# An antibody Fv at a helical face of a Bacteroidaceae RNA-binding protein

A tyrosine stands on a helix near the N terminus of this Bacteroidaceae RNA-binding protein, with a lysine one turn before it and a phenylalanine one turn after. Together they offered an antibody Fv aromatic surface, a hydroxyl group and a positive charge.

Target sequence, possibly a single domain: MELSVKDRLYLPTFLPARGNFKEFNLKKEILRKIAIGDEERKTINLRENAEDKRIEWDVEKEHPLEVEFSADEMAYWKI

Starting Fv: VH: EVKLLESGGGLVQPGGSLKLSCAASGFTFNSFLMNWVRQAPGKGLEWIGEIPPLDGTTNYTPSLKDKFIISRDNAKNTLYLQMIKVRSEDTALYYCVRSSLFRTGGLSWGQGTLVTVSA VL: QAVVTQESALTTSPGETVTLTCRSSTGAITDGNYANWVQEKPDHLFTGLIGGISNRMPGVPARFSGSLIGDKAALTITGAQTEDEAIYFCALDYNLFWVFGGGTKLTVL

The two are predicted to dock like this:
Amino acid sequence: MELSVKDRLYLPTFLPARGNFKEFNLKKEILRKIAIGDEERKTINLRENAEDKRIEWDVEKEHPLEVEFSADEMAYWKI
Amino acid sequence: EVKLLESGGGLVQPGGSLKLSCAASGFTFNSFLMNWVRQAPGKGLEWIGEIPPLDGTTNYTPSLKDKFIISRDNAKNTLYLQMIKVRSEDTALYYCVRSSLFRTGGLSWGQGTLVTVSA
Amino acid sequence: QAVVTQESALTTSPGETVTLTCRSSTGAITDGNYANWVQEKPDHLFTGLIGGISNRMPGVPARFSGSLIGDKAALTITGAQTEDEAIYFCALDYNLFWVFGGGTKLTVL
């Protein structure tokens, strides 16, 4: 599936803070797959606005992330 | 069927405060982003902010950030709007609006609750 | 701050095809703006029509369709009906921040 930067910023906020061992590993793997690395942060100019603390980036410079999730991962985040 | 029912509107004096509620049903509340939007008399729509379902920072229209606090109680399927030091220009219909992570599901709207700020 | 612009008013007739447009002050509207369309009827009844440019919400008649046309987002009503007389708002997502257009008053005569 393809994820935007917006999706990758919001998706962690859909994952429960607590869970059993299986759920913890599913969450960890999802977060690893969607992480915005240092080079990508620079390319899209990912930044925090100093006045209002909002997250901003240059949408015209982003590229979709092609990523696959397992059936268990998909069921875990309930999307 | 998605249902969003706002309440808590009414008459409030300038400088006062008011807390609005939105009761949600017909969907898994903690799987959606929730929003407040307002419409002043004779005006268009103004987005106030969007709150993520679990752990995350609420996003606000910058000029409104210090005037409103959005919160949610997922155990009660309820969205809240705390209004702080209201002014006459805060007179409006206030709408509870559901949005989705991917933005593909569209916006689901409540009926609105009227807030009137008058001396 | 981004400004979202719509026609202030349009007039059509029953059976005609009409297209409402939505323009961004920041440049061309892309898939990354997730254009949404909302209908307002009396008395202040808001109904979502379209999400994510072209996805029709459940229960919305097939005559409503959303698309990108050039630099704009568009709502097309194919075979307008008298009950389609309403105000139509577009909403664009800018980095987790929604901006609504001023709305288009559609008259069906």

All structures and outcomes here were computed, and none was measured. Binder residues are marked HC (heavy chain) or LC (light chain) and numbered sequentially along each chain; unmarked residues belong to the target. Each variant was made from, and compared with, the baseline, the best design up to that point.

## The heavy-chain loops on the helix

The variant HC p.Ser31Val/p.Leu33Val/p.Asp55Val with LC p.Asp93Ser ranked far worse than the starting design. HC Leu33 had rested against Tyr10 and Phe14, while the other replaced residues only grazed the target. A shorter valine may have covered those rings poorly, but no reliable pose emerged to confirm this.

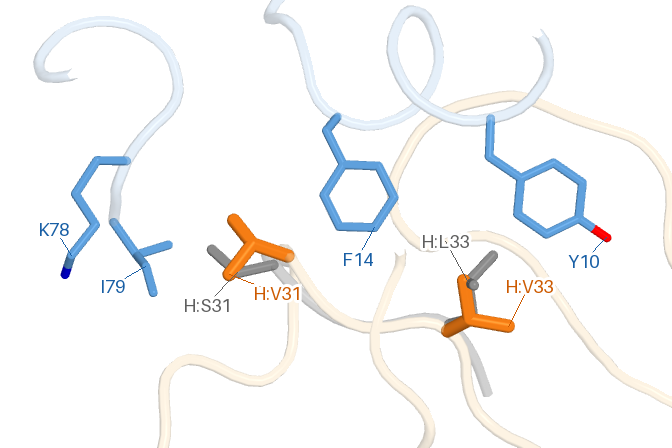
HC p.Leu33Val/p.Ser31Val near Tyr10, Phe14, Lys78 and Ile79, with old side chains gray, new ones orange and target residues blue. Each close-up shows one of several predicted models, with close polar atoms joined by dashes; only those that persist from model to model count as bonds in the text.

HC p.Phe32Val/p.Asp55Ser/p.Phe102Trp with LC p.Asn95Tyr also ranked far worse. In CDR-H3, HC Phe102 had lain against Leu3, Asp7 and Ile79; in CDR-L3, LC Asn95 had hydrogen-bonded to Arg54 and Trp57. Larger rings could have crowded either site, although the modelled complex was too uncertain to tell.

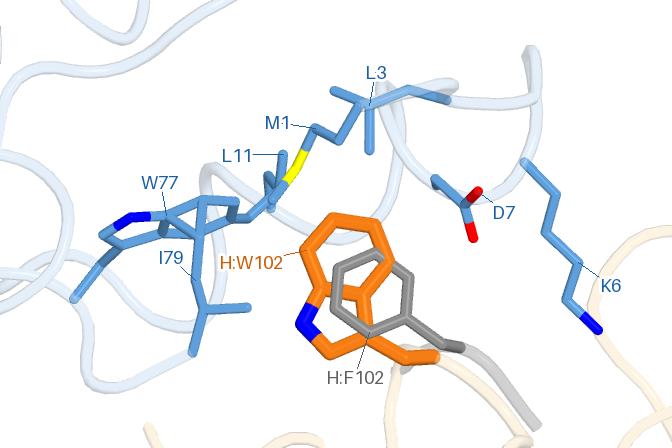
HC p.Phe102Trp among Met1, Leu3, Lys6, Asp7, Leu11, Trp77 and Ile79.

## The light chain near Trp57 and Val59

The single mutation LC p.Asn33Arg ranked better and became the baseline. The CDR-L1 asparagine had made no lasting contact, whereas the longer arginine just reached Val59. The gain belonged to this mutation, though so light a touch hardly explained it.

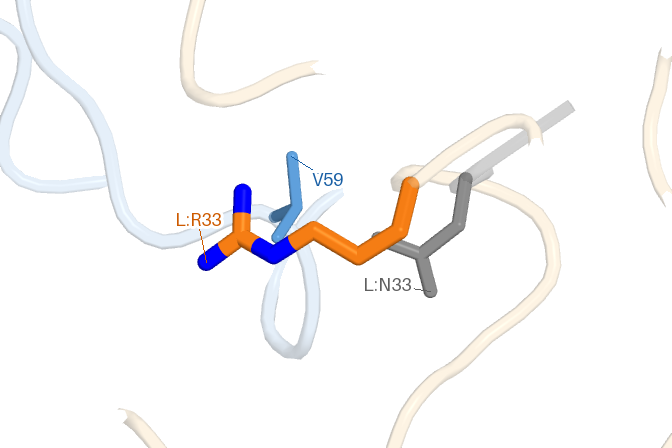
LC p.Asn33Arg beside Val59.

Adding HC p.Ser31Asn/p.Arg103Lys and LC p.Asn95Ser/p.Phe97Arg gave a design that ranked better again, and all four were kept. HC Arg103 had sat close to the like-charged Lys6; the lysine replacing it formed a salt bridge with Glu2, and HC Glu50 now paired with Lys6. LC Ser95 preserved the contacts with Glu56 and Trp57 and added a backbone hydrogen bond to Arg54. HC Asn31 remained peripheral. Better charge pairing plausibly contributed, even though LC Arg97 brought a positive charge next to Arg54.

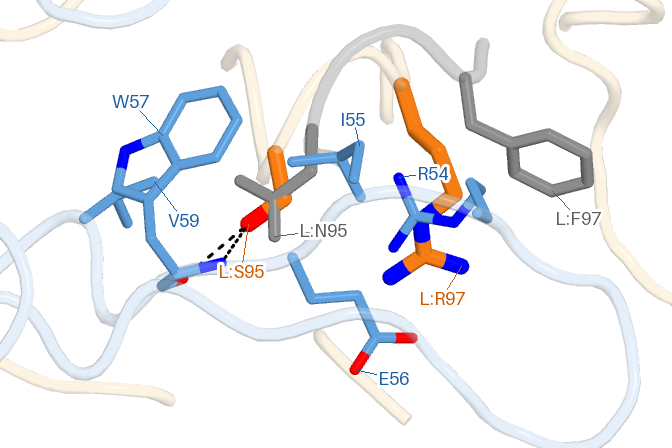
LC p.Asn95Ser/p.Phe97Arg with Arg54, Ile55, Glu56, Trp57 and Val59.

## The surface from Leu3 to Phe14

With HC p.Phe32Val/p.Leu33Ala/p.Phe102Leu, the design ranked worse. HC Phe102 had packed against Met1, Leu3, Asp7 and Trp77, but leucine only skimmed Leu3 and Asp7. HC Ala33 held Tyr10 but not Phe14, and HC Val32 lost a faint contact with Phe14. Hydrogen bonds from CDR-H2 to Tyr10 and Thr13 also disappeared. The smaller side chains seemed to leave this nonpolar surface underfilled.

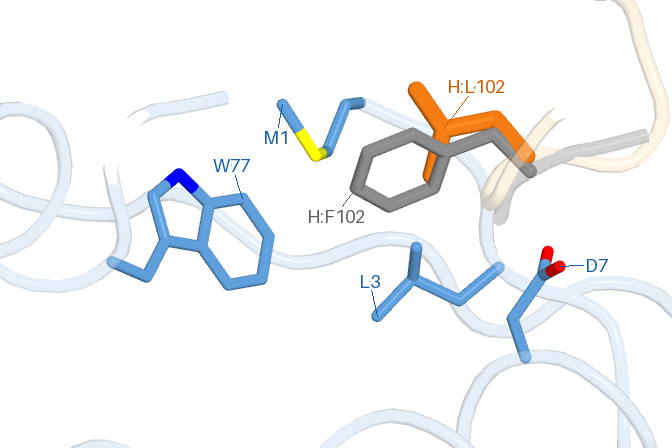
HC p.Phe102Leu with Met1, Leu3, Asp7 and Trp77.

HC p.Leu54Asn/p.Ser99Glu/p.Thr104Tyr ranked better and was carried forward whole. HC Asn54 gave up the leucine's packing on Phe14 and Leu15, but kept the main-chain hydrogen bond with Thr13 and added a side-chain bond to that residue's backbone. Such bonds suit the end of a helix, where backbone groups lack partners. HC Glu99 formed a salt bridge with Lys6, where serine had made no steady contact, and HC Tyr104 stayed clear of the target. Either new polar interaction could have helped.

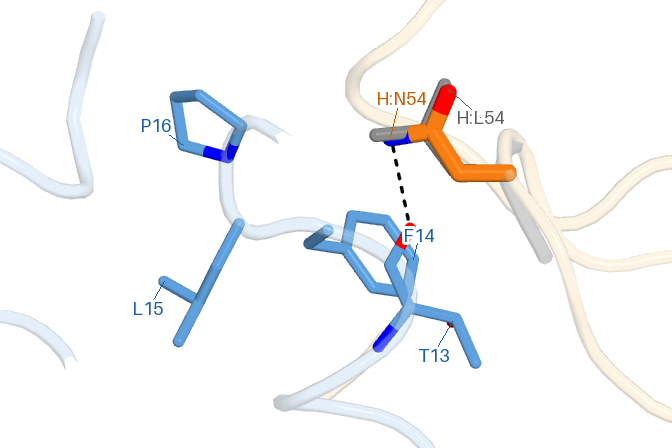
HC p.Leu54Asn beside Thr13, Phe14, Leu15 and Pro16.

The combination of HC p.Asn54Phe/p.Leu101Phe and LC p.Gly32Ser ranked far worse. HC Phe54 traded the side-chain hydrogen bond for packing on Thr13, Phe14 and Leu15. HC Phe101 spread beyond Tyr10 and Phe14 to Asp7, Leu11 and Trp77, while its neighbor HC Phe102 lost its hold on Asp7. LC Ser32 stayed marginal. The added bulk may have disturbed CDR-H3, so that wider contact came with a poorer fit.

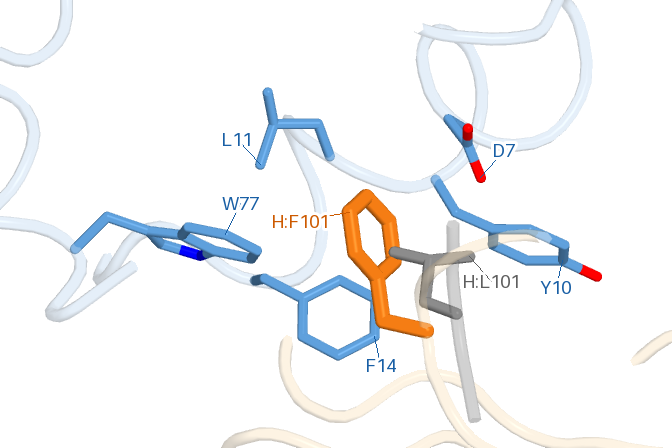
HC p.Leu101Phe among Asp7, Tyr10, Leu11, Phe14 and Trp77.

## Around Lys6

On its own, LC p.Asp93Asn ranked about the same, and the baseline stood. The aspartate had packed against Lys6 and formed a salt bridge with it; the neutral amide only brushed it. That bridge appeared dispensable, perhaps because the heavy chain already supplied acidic partners.

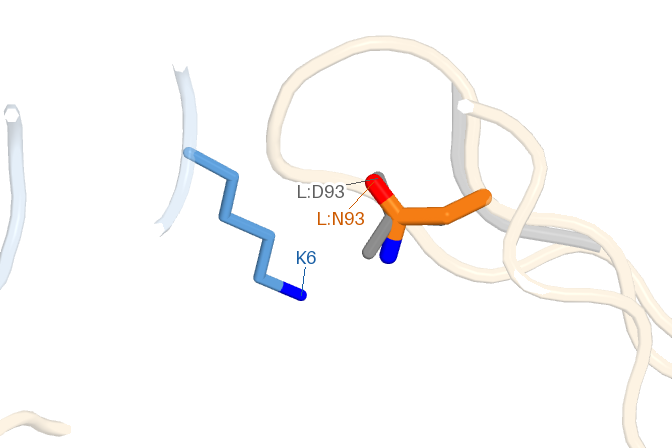
LC p.Asp93Asn beside Lys6.

When HC p.Phe32Tyr accompanied LC p.Asp93Asn/p.Trp98Leu, the variant ranked better, and all three mutations entered the baseline. LC Asn93 again gave up the salt bridge. Since that mutation had been neutral alone, the gain probably involved the other two, yet HC Tyr32 and LC Leu98 merely grazed Phe14 and Lys6, respectively, as their predecessors had. New packing of HC Pro62 on Arg54 and LC Asp31 on Pro64 suggested an indirect adjustment.

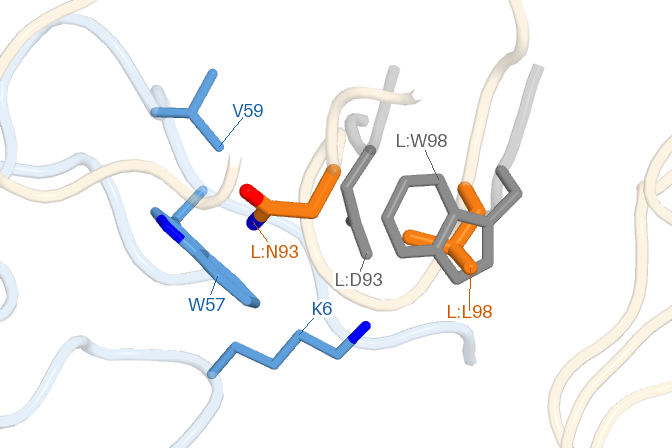
LC p.Asp93Asn/p.Trp98Leu with Lys6, Trp57 and Val59.

## The patch around Leu11, Trp77 and Ile79

HC p.Phe102Ala with LC p.Arg33Gly/p.Leu96Thr ranked far worse. The ring of HC Phe102 had by now been lying against Leu3, Asp7, Leu11, Phe14, Trp77 and Ile79; alanine retained only the backbone hydrogen bond to Asp7. LC Gly33 lost the arginine's packing on Val59, and LC Thr96 no longer packed on Lys6. Uncovering the hydrophobic patch was a likely cost, though all three mutations removed contacts.

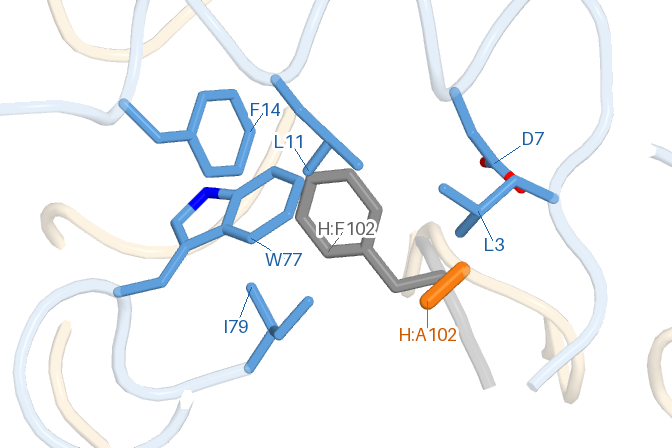
HC p.Phe102Ala facing Leu3, Asp7, Leu11, Phe14, Trp77 and Ile79.

The variant HC p.Pro52Gly/p.Phe102Met with LC p.Thr26Ile/p.Asp31Pro likewise ranked far worse. Methionine covered much of the patch but no longer packed on Asp7 or Phe14. HC Gly52 lacked the proline's packing on Tyr10 and Thr13, and the main-chain bond from HC Asn54 to Thr13 vanished, possibly because glycine loosened CDR-H2. LC Pro31 drew back from Pro64, while LC Ile26 remained at the fringe.

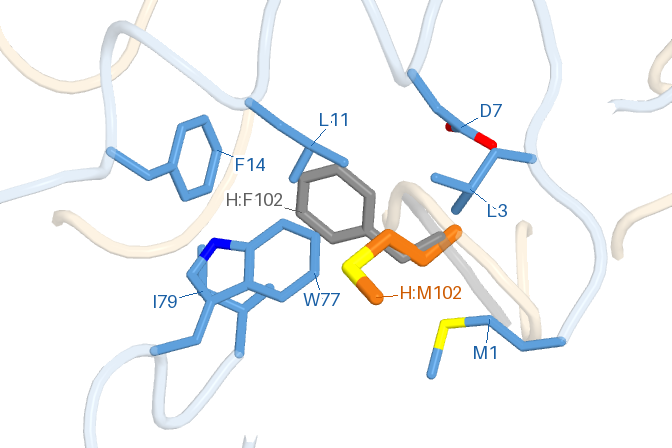
HC p.Phe102Met with Met1, Leu3, Asp7, Leu11, Phe14, Trp77 and Ile79.

## CDR-H2 and the rim of the site

A design carrying HC p.Pro53Ala and LC p.Gly32Gln/p.Tyr94Leu ranked worse. HC Ala53 kept Phe14 but lost the proline's contact with Thr13, and HC Leu33 slipped off Phe14. LC Gln32 gained packing on Pro64, and LC Leu94 touched Val59 as lightly as the tyrosine had. Added contact at the rim apparently did not offset a looser fit on the helix.

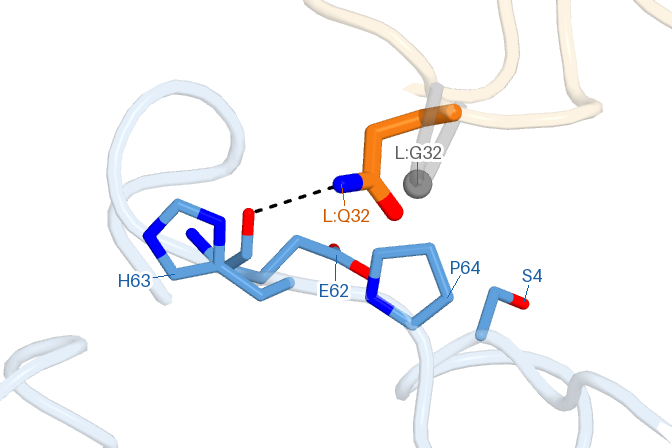
LC p.Gly32Gln near Ser4, Glu62, His63 and Pro64.

HC p.Glu50Thr/p.Asp55Ser with LC p.Ser95Thr ranked far worse. The pose shifted, and none of the new residues held a steady contact. HC Glu50 had joined a salt bridge to Lys6 with a hydrogen bond to Tyr10, a double role that a short, neutral threonine could not fill. Its loss was a plausible cause, but the contacts of LC Ser95 with Glu56 and Trp57 went too.

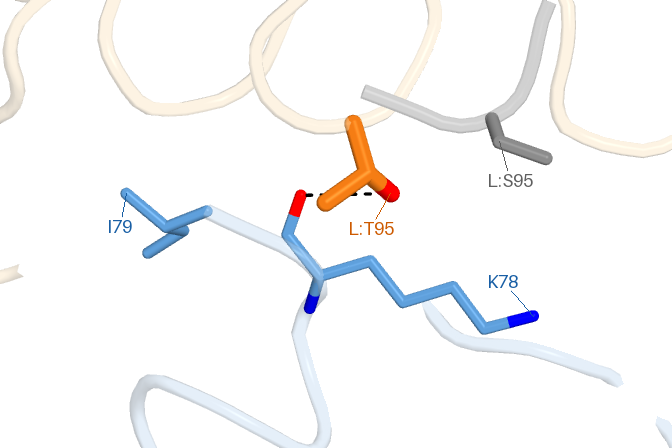
LC p.Ser95Thr with Lys78 and Ile79, the old binder laid onto the new pose.

## CDR-L3 and CDR-H3 on either side of the helix

Combining HC p.Tyr32Asn/p.Phe102Ile with LC p.Tyr94Ala/p.Leu96Glu produced a variant that ranked far worse. HC Ile102 packed only on Leu11 and Ile79, while HC Asn32 and LC Ala94 lost their slight contacts. LC Glu96 gained hydrogen bonds to Lys6, Tyr10 and Ile55. These may not have repaid the cost of placing a charge between aromatic rings, or the thinner coverage by CDR-H3.

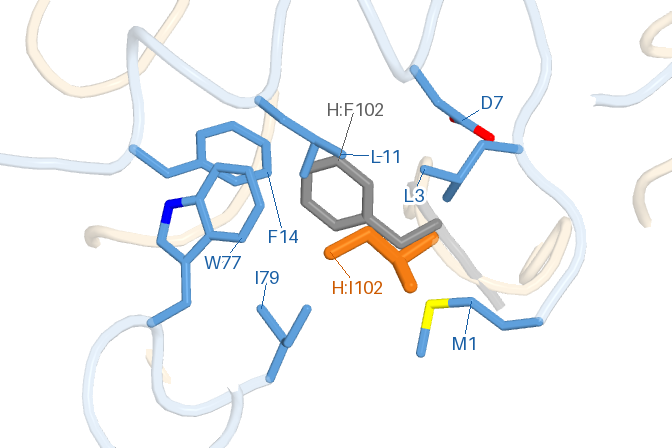
HC p.Phe102Ile with Met1, Leu3, Asp7, Leu11, Phe14, Trp77 and Ile79.

HC p.Asn31Phe together with LC p.Ala28Ser/p.Gly32Leu/p.Leu96Val ranked far worse as well. LC Val96 kept Tyr10 and Trp57 but exchanged Lys6 for Arg54. HC Phe31 gained packing on Lys78, LC Leu32 lost the glycine's faint contacts, and LC Ser28 changed little. Elsewhere, packing on Leu3, Phe14 and Pro64 was reduced. These scattered changes did not single out a cause.

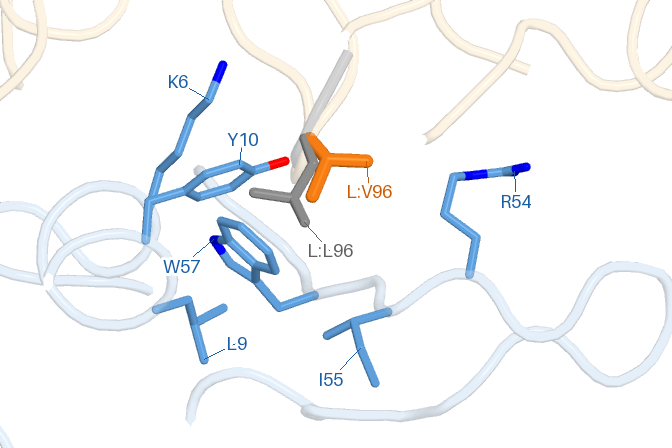
LC p.Leu96Val among Lys6, Leu9, Tyr10, Arg54, Ile55 and Trp57.

Restoring three starting residues through HC p.Glu99Ser and LC p.Asn93Asp/p.Ser95Asn gave a design that ranked far worse. Lys6 lost its salt bridge with HC Glu99 and regained one with LC Asp93. LC Asn95 kept its hydrogen bond to the backbone of Trp57 but stopped packing on that residue. The result suggested that the position of an acid around Lys6 mattered, although the mutation at LC position 95 could have shared the cost.

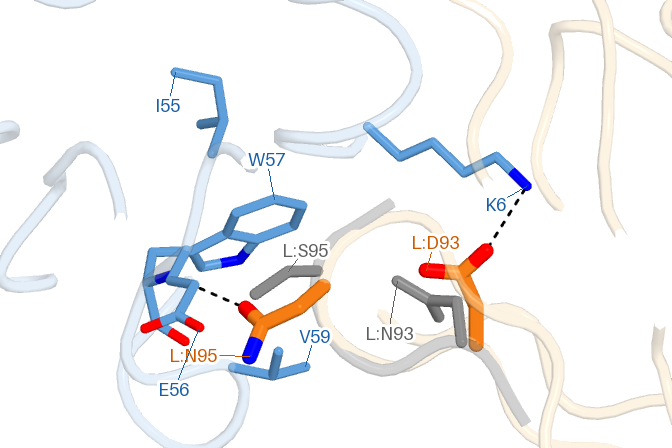
LC p.Ser95Asn/p.Asn93Asp with Lys6, Ile55, Glu56, Trp57 and Val59.

The variant HC p.Leu101Phe/p.Phe102Trp with LC p.Ser95Tyr ranked far worse. It enlarged residues that had fitted against the helix, the hydrophobic patch and Trp57, and no dependable pose was found. Crowding would agree with the earlier variants carrying these same larger side chains, but it remained an inference.

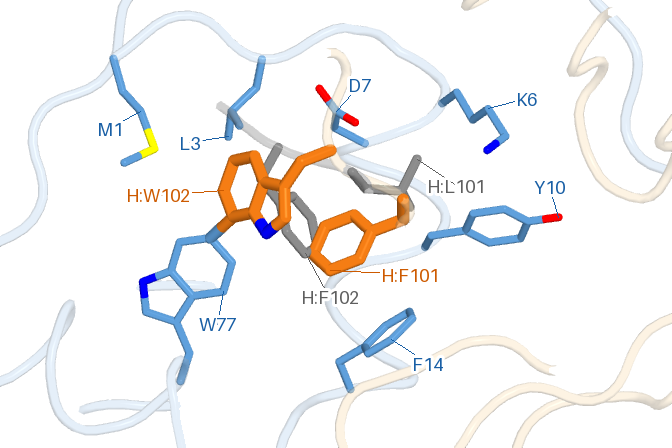
HC p.Phe102Trp/p.Leu101Phe with Met1, Leu3, Lys6, Asp7, Tyr10, Phe14 and Trp77.

## The interface as a whole

The best design was the baseline established by HC p.Phe32Tyr and LC p.Asp93Asn/p.Trp98Leu. It also carried HC p.Ser31Asn/p.Leu54Asn/p.Ser99Glu/p.Arg103Lys/p.Thr104Tyr and LC p.Asn33Arg/p.Asn95Ser/p.Phe97Arg. It ranked far better than the start, and its interface was predicted with confidence.

Final Fv: VH: EVKLLESGGGLVQPGGSLKLSCAASGFTFNNYLMNWVRQAPGKGLEWIGEIPPNDGTTNYTPSLKDKFIISRDNAKNTLYLQMIKVRSEDTALYYCVRESLFKYGGLSWGQGTLVTVSA VL: QAVVTQESALTTSPGETVTLTCRSSTGAITDGRYANWVQEKPDHLFTGLIGGISNRMPGVPARFSGSLIGDKAALTITGAQTEDEAIYFCALNYSLRLVFGGGTKLTVL

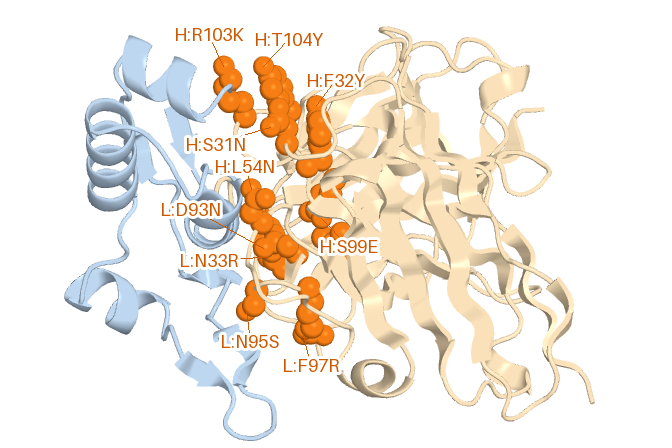
The final complex, with the target pale blue, the binder pale orange and side chains that differ from the start as orange spheres.

The predictions favored closely sized nonpolar side chains along the helix. Phenylalanine at HC 102 covered the patch formed by Leu3, Leu11, Phe14, Trp77 and Ile79, and every variant replacing it ranked lower, whether with a smaller residue or with tryptophan. Leucines at HC 33, HC 101 and LC 96 surrounded Tyr10, while prolines at HC 52 and HC 53 lay against Thr13.

Among polar contacts, they favored glutamates at HC 50 and HC 99 for Lys6, hydrogen bonds to Tyr10 from HC Glu50 and HC Asn59, and asparagine at HC 54 for the backbone of Thr13. A small serine at LC 95 suited Trp57, and arginine at LC 33 reached Val59. An additional acid at LC 93 was unnecessary.

Most of these preferences came from combined mutations, so individual assignments remain tentative. The computed rankings argued against shrinking the central hydrophobic residues, putting larger rings at HC 101, HC 102 or LC 95, and removing the heavy-chain acids that met Lys6.